The target is the bacterial ribonuclease VapC.

Target sequence: MYLLDTNILSELRRPKPHGAVLAWLEGVADTDLYLSAVTVGEIQAGIEITRRQDAAKAAEIEAWLDAVVETRHVLPMDGRVFREWARLMHGKPDTLIEDAMIAATARVHGLTVVTRNIRDFQSFGVPLLDPFKTE

Starting antibody Fv, numbered sequentially along each chain: VH: QVQLVQSGAEVKKPGASVKVSCKASGYSLTGYYINWMRQAPGQGLEWMGWINAYNGKTTYADKFQGRVTFTLDTSISTAYMELSRLRSDDTAVYYCAREEPLTPGPRFYWGQGTLVTVSS VL: DVVMTQSPLSLPVTLGQPASISCRSSQSLSRSKEYTYLHWYLQKPGQSPQLLIYLASNRASGVPDRFSGSGSGTDFTLKISRVEAEDVGVYYCMQSLQLPYTFGQGTKLEIK

All structures and binding effects described here are computed predictions, and however plausible, none has been measured.

In the first step, heavy G105F probably leaves the antibody binding the target more tightly, as modelled. Heavy Gly105, in CDR-H3, has no lasting contact with the target, and the phenylalanine only grazes target Pro17. Elsewhere, heavy Gly31 gains a backbone hydrogen bond with target Thr71, heavy Glu100 meets target Leu25, and heavy Tyr27 replaces heavy Tyr32 against target Asp30. The benefit may owe as much to these adjustments as to the ring itself. This variant becomes the parent sequence.

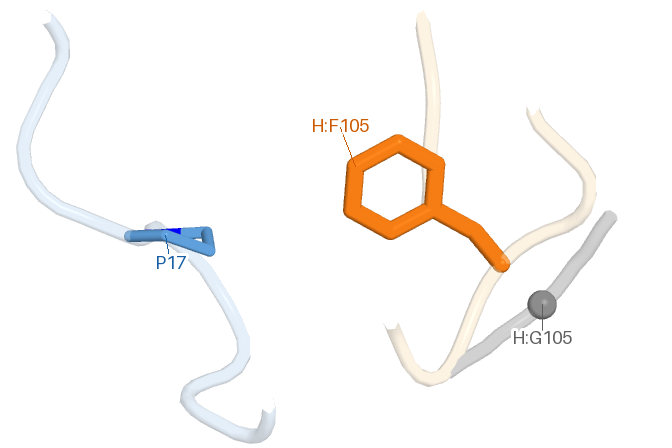
Heavy G105F beside target Pro17, with the old side chain in gray, the new one in orange and the target in blue. Dashes in these pictures mark polar contacts in a single prediction; some don't hold up in repeat predictions, and the text doesn't count them.

Following heavy S28E, the complex is predicted to be about as stable as before. Heavy Ser28 in CDR-H1 lies at the fringe of target Asp32, and glutamate brings a second negative charge close to that residue. The pairing offers no attraction but apparently costs little, and the parent sequence is kept.

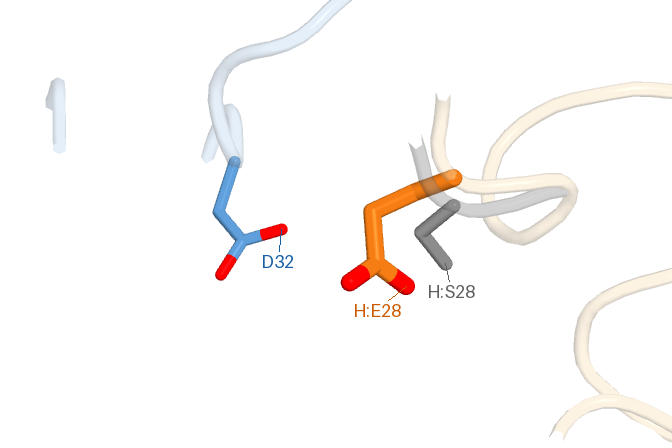
Heavy S28E beside target Asp32.

Given light S32R, the variant is expected to fall far short of the parent sequence in binding. Light Ser32 in CDR-L1 rests against target Lys57 and hydrogen-bonds to target Glu60. Arginine could in principle pair with that glutamate, but the variant cannot be placed reliably on the target. A long side chain may simply not fit where serine does.

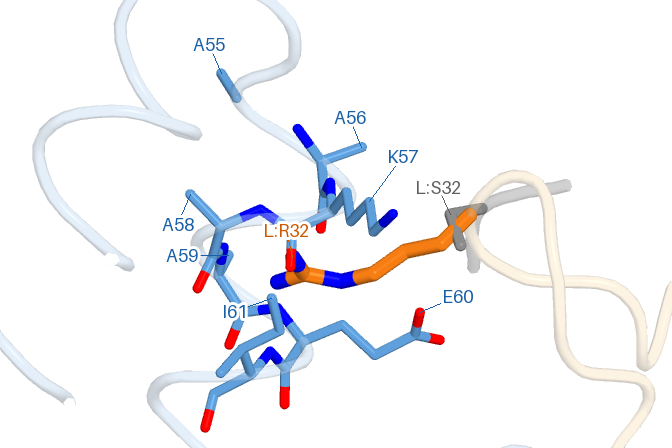
Light S32R laid onto the parent pose, with target residues Ala55 to Ile61.

For heavy Y54L in CDR-H2, the prediction is that binding improves. Leucine lies against the same target residues as the tyrosine, Thr71, Arg72 and His73, while the heavy Gly31 backbone loses its hydrogen bond to target Arg72. A smaller aliphatic group may fit this patch more comfortably, although the contacts do not explain the gain. The mutation joins G105F in the parent sequence.

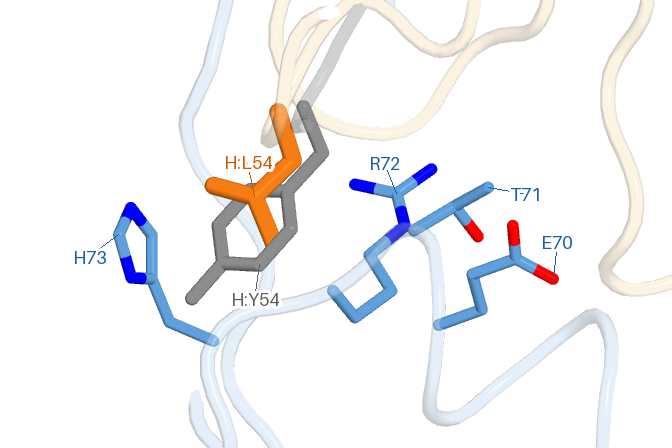
Heavy Y54L with target Glu70, Thr71, Arg72 and His73.

Light S32L probably leaves the modelled antibody binding much less tightly. Leucine cannot form the serine's hydrogen bond to target Glu60 and finds no stable contact of its own. The antibody shifts, gaining a salt bridge from heavy Arg98 to target Asp30 but losing, among other contacts, the bond between heavy Gly31 and target Thr71. Together with the arginine result, this suggests that light position 32 needs a small polar residue, and serine stays.

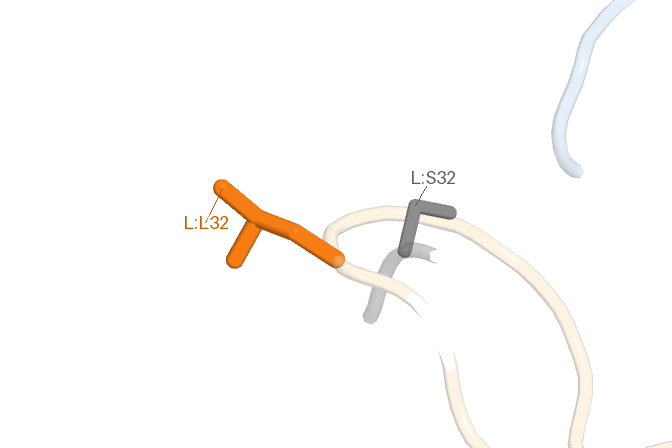
Light S32L with the parent antibody laid onto the new pose, where no target residue is near enough to draw.

Following light N58Q in CDR-L2, the computed stability of the complex is essentially unchanged. The asparagine only brushes target Pro15 and Lys16, whereas the longer glutamine settles against Lys16. That gain may be offset by the loss of two heavy-chain contacts with target Ala29 and one between light Arg31 and target Glu60. The mutation is not adopted.

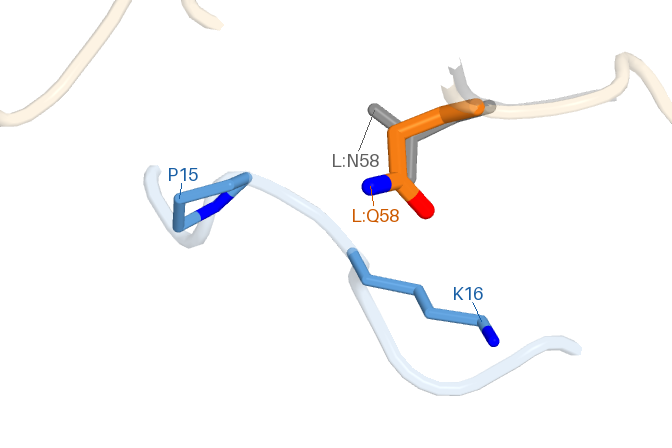
Light N58Q with target Pro15 and Lys16.

Given heavy R107G, binding is expected to be far weaker than that of the parent sequence. Heavy Arg107 in CDR-H3 lies along target Glu26 and forms a salt bridge with it. Glycine removes both the charge and the contact surface, and it may also loosen the loop. No dependable model of the complex emerges, so the arginine is retained.

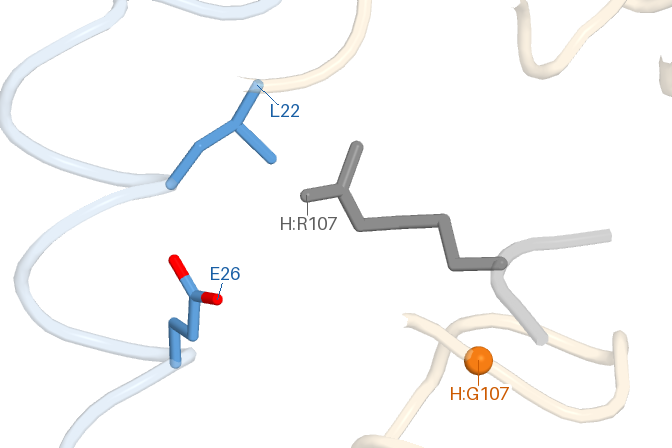
Heavy R107G with target Leu22 and Glu26.

The next step tests heavy R107W, and predicted binding worsens sharply. Tryptophan supplies the bulk that glycine lacks, but it cannot form a salt bridge with target Glu26, and the binding mode is again uncertain. Size alone appears to be no substitute for arginine.

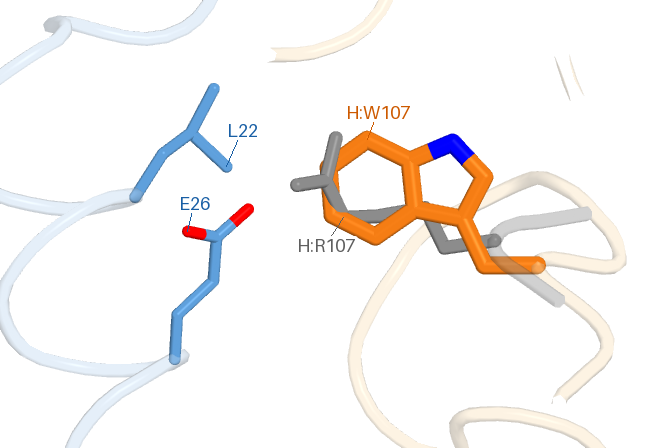
Heavy R107W with target Leu22 and Glu26.

Heavy P104L is predicted to leave the antibody binding about as tightly as the parent sequence. Proline at this CDR-H3 position touches target Arg13, and leucine keeps that contact while reaching target Trp64. Light Tyr35, however, loses its hydrogen bond to the backbone of target Arg13. The extra hydrophobic contact and the lost bond may cancel, and proline stays.

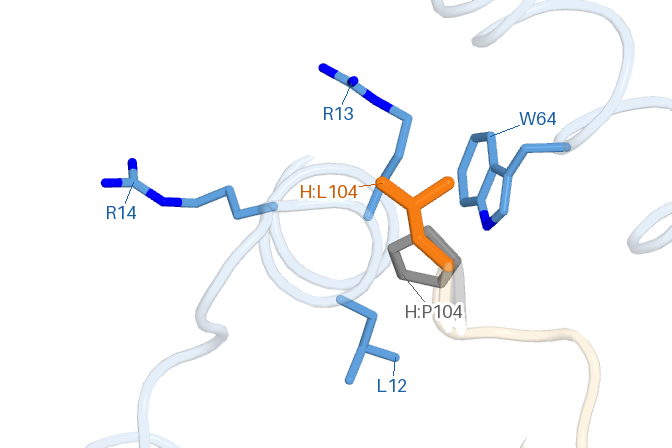
Heavy P104L with target Leu12, Arg13, Arg14 and Trp64.

Following heavy N52D, the complex is predicted to be much less stable. Heavy Asn52 in CDR-H2 hydrogen-bonds to the backbone of target Glu70. Aspartate has nearly the same shape, but its side chain cannot donate a hydrogen bond, and it brings a negative charge toward the glutamate. Either could matter, though the variant yields no trustworthy structure to confirm this. It is set aside.

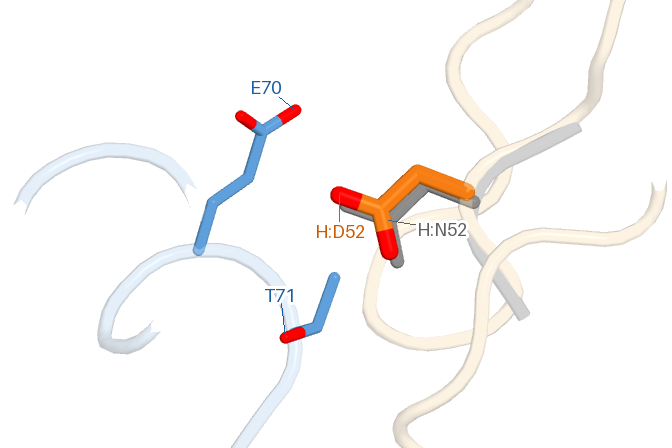
Heavy N52D laid onto the parent pose, with target Glu70 and Thr71.

Given heavy P104W, the variant is expected to fall short of the parent sequence in binding. Tryptophan keeps the proline's contact with target Arg13 and adds target Glu60, Ile61 and Trp64, so the contacts alone do not account for the decline. Since leucine is tolerated here, the larger ring may crowd the site or strain the loop. Proline is again retained.

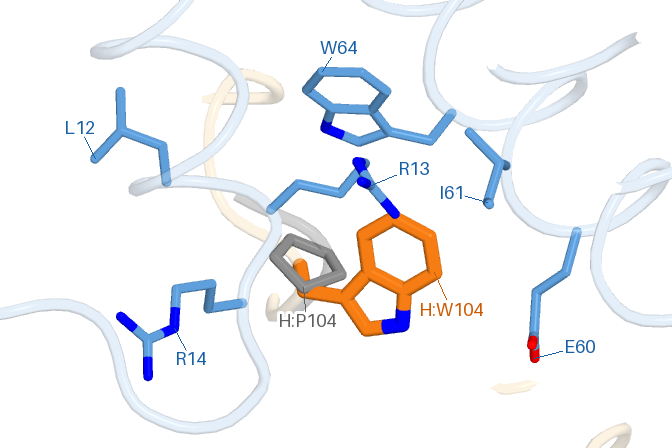
Heavy P104W with nearby target residues, including Arg13, Glu60, Ile61 and Trp64.

In the case of heavy Y32N in CDR-H1, predicted binding holds. The tyrosine hydrogen-bonds to the backbone of target Ala29, whereas the shorter asparagine makes only glancing contact with target Thr71. The bond to Ala29 therefore seems dispensable, but the mutation brings no advantage and is not carried forward.

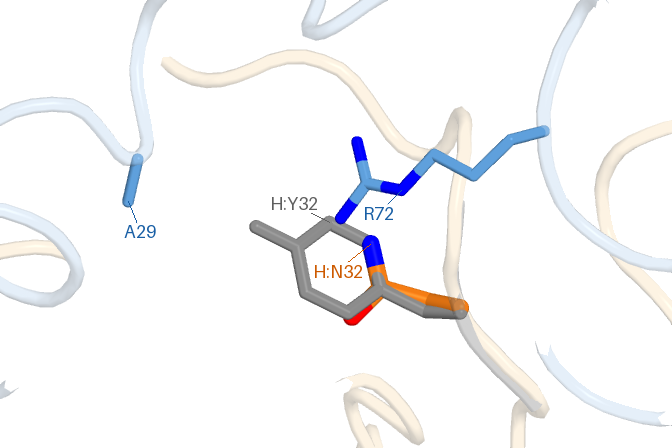
Heavy Y32N with target Ala29 and Arg72.

Heavy R107K probably leaves the antibody binding far less tightly, according to the prediction. Lysine preserves the positive charge, yet it trades the salt bridge with target Glu26 for hydrogen bonds to the backbone of target Glu26 and Val28. The antibody also moves, parting heavy Tyr27 from target Asp30 and heavy Gly31 from target Thr71. All three replacements suggest that the site depends on arginine's particular reach and its broad guanidinium group.

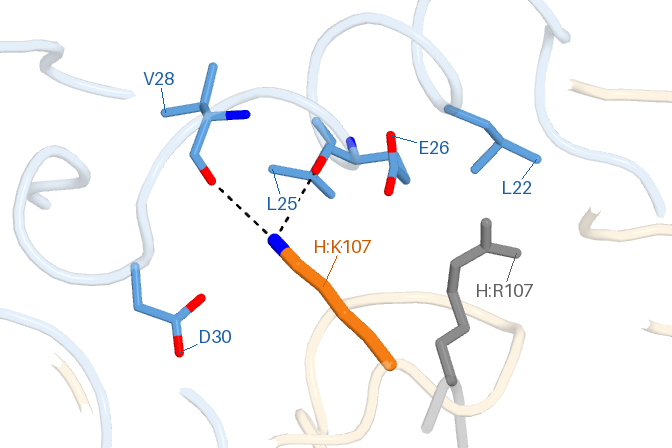
Heavy R107K with target Leu22, Leu25, Glu26, Val28 and Asp30.

Following heavy E100N in CDR-H3, the modelled complex is more stable. The glutamate's salt bridge with target Arg72 gives way to a hydrogen bond from the shorter, neutral asparagine. Around it, the heavy Gly31 backbone regains its bond to target Arg72, the heavy Pro101 backbone bonds to target Trp64, and heavy Leu102 reaches target Leu4. The smaller residue may let the loop seat more closely, outweighing the lost charge pair. The mutation enters the parent sequence.

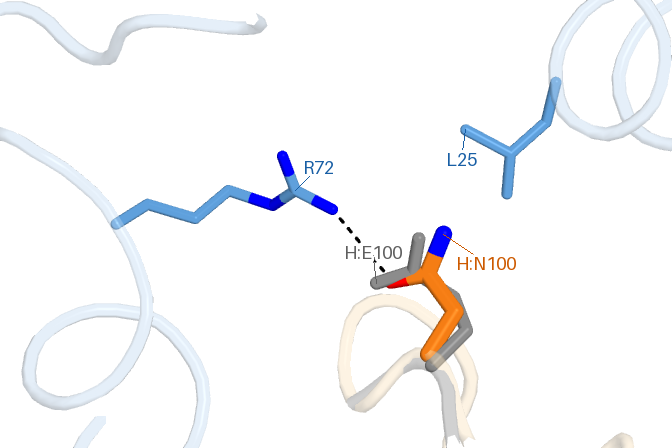
Heavy E100N with target Leu25 and Arg72.

Given light Y35F in CDR-L1, the variant is expected to roughly equal the new parent sequence in binding. Without the hydroxyl, the residue loses its hydrogen bonds to target Arg13 and its contact with target Glu60, but the ring lies against target Arg13 and Pro15. Light Tyr54 gains a bond to the backbone of target Pro15, while light Glu34 loses its salt bridge with target Lys57. The ring may matter more than the hydroxyl, and tyrosine is kept.

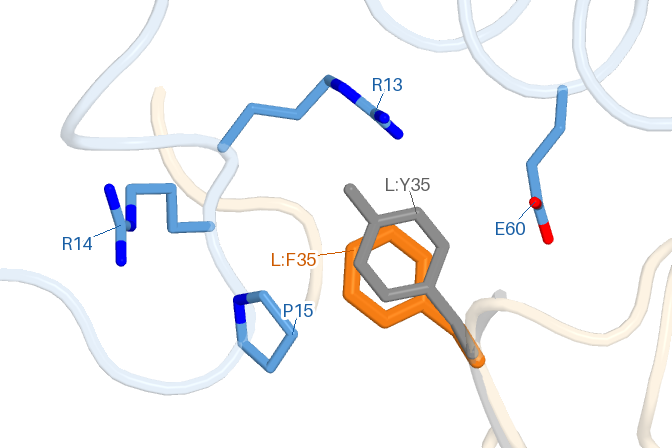
Light Y35F with target Arg13, Arg14, Pro15 and Glu60.

With heavy N52H, computed binding worsens greatly. Histidine keeps the asparagine's bond to the backbone of target Glu70 and its contact with target Thr71, and it also presses against Glu70. However, heavy Tyr33 loses its hold on that glutamate, hydrogen bond included, and heavy Pro101 loses its bond to target Trp64. The ring seems to displace a useful neighbour. Considered with the aspartate result, this points to a need for a compact, neutral amide, and asparagine stays.

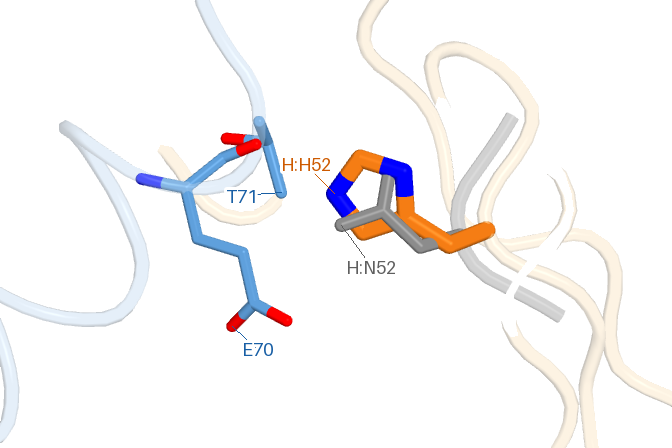
Heavy N52H with target Glu70 and Thr71.

Heavy N100Y is predicted to leave the antibody binding much less tightly. Tyrosine leans on target Leu25 but gives up the hydrogen bond to target Arg72. Two contacts that arrived with asparagine also disappear, those of heavy Pro101 with target Trp64 and heavy Leu102 with target Leu4. This fits the idea that a short polar residue lets CDR-H3 sit closer than either glutamate or tyrosine allows, and the mutation is rejected.

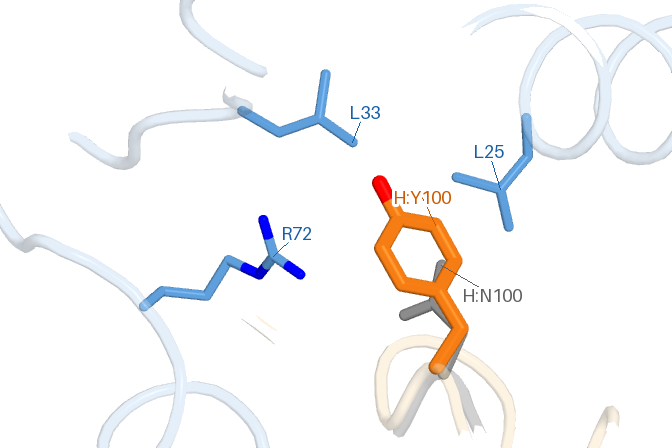
Heavy N100Y with target Leu25, Leu33 and Arg72.

The best design overall carries heavy Y54L, E100N and G105F with an unchanged light chain, and it is predicted to bind far better than the starting antibody.

Final sequence: VH: QVQLVQSGAEVKKPGASVKVSCKASGYSLTGYYINWMRQAPGQGLEWMGWINALNGKTTYADKFQGRVTFTLDTSISTAYMELSRLRSDDTAVYYCARENPLTPFPRFYWGQGTLVTVSS VL: DVVMTQSPLSLPVTLGQPASISCRSSQSLSRSKEYTYLHWYLQKPGQSPQLLIYLASNRASGVPDRFSGSGSGTDFTLKISRVEAEDVGVYYCMQSLQLPYTFGQGTKLEIK

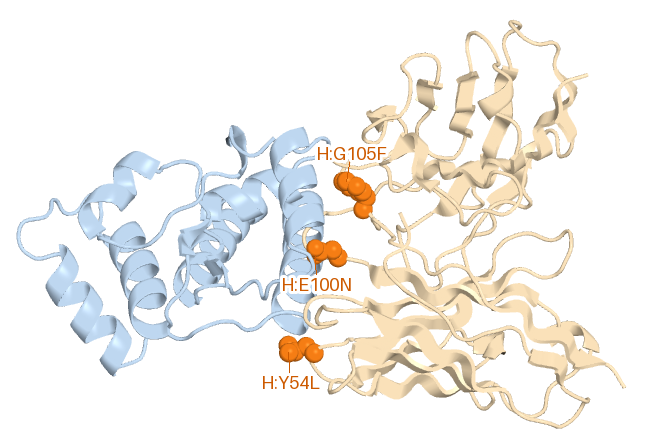
The whole final complex, with the target in pale blue, the antibody in pale orange and the side chains that differ from the start as orange spheres.

In the confidently modelled final complex, CDR-H3 supplies the hydrophobic centre of the interface. Heavy Leu102 sits among target Leu4, Leu12, Leu25 and Val68, and the backbones of heavy Pro101 and Leu102 bond to target Trp64. Around this centre, the predictions favor a short amide at heavy 100 facing target Arg72, phenylalanine over glycine at heavy 105 against target Pro17, and leucine over tyrosine at heavy 54 beside target Thr71 to His73.

They also favor keeping three polar anchors: heavy Arg107 for target Glu26, heavy Asn52 alongside heavy Tyr33 for target Glu70, and the small light Ser32 for target Glu60. Heavy positions 28 and 32 and light positions 35 and 58 each accept the one mutation tried, without benefit. The changes to avoid are large aromatic residues at heavy 100 or 104, bulkier residues at light 32, and even conservative replacements of heavy Asn52 or Arg107.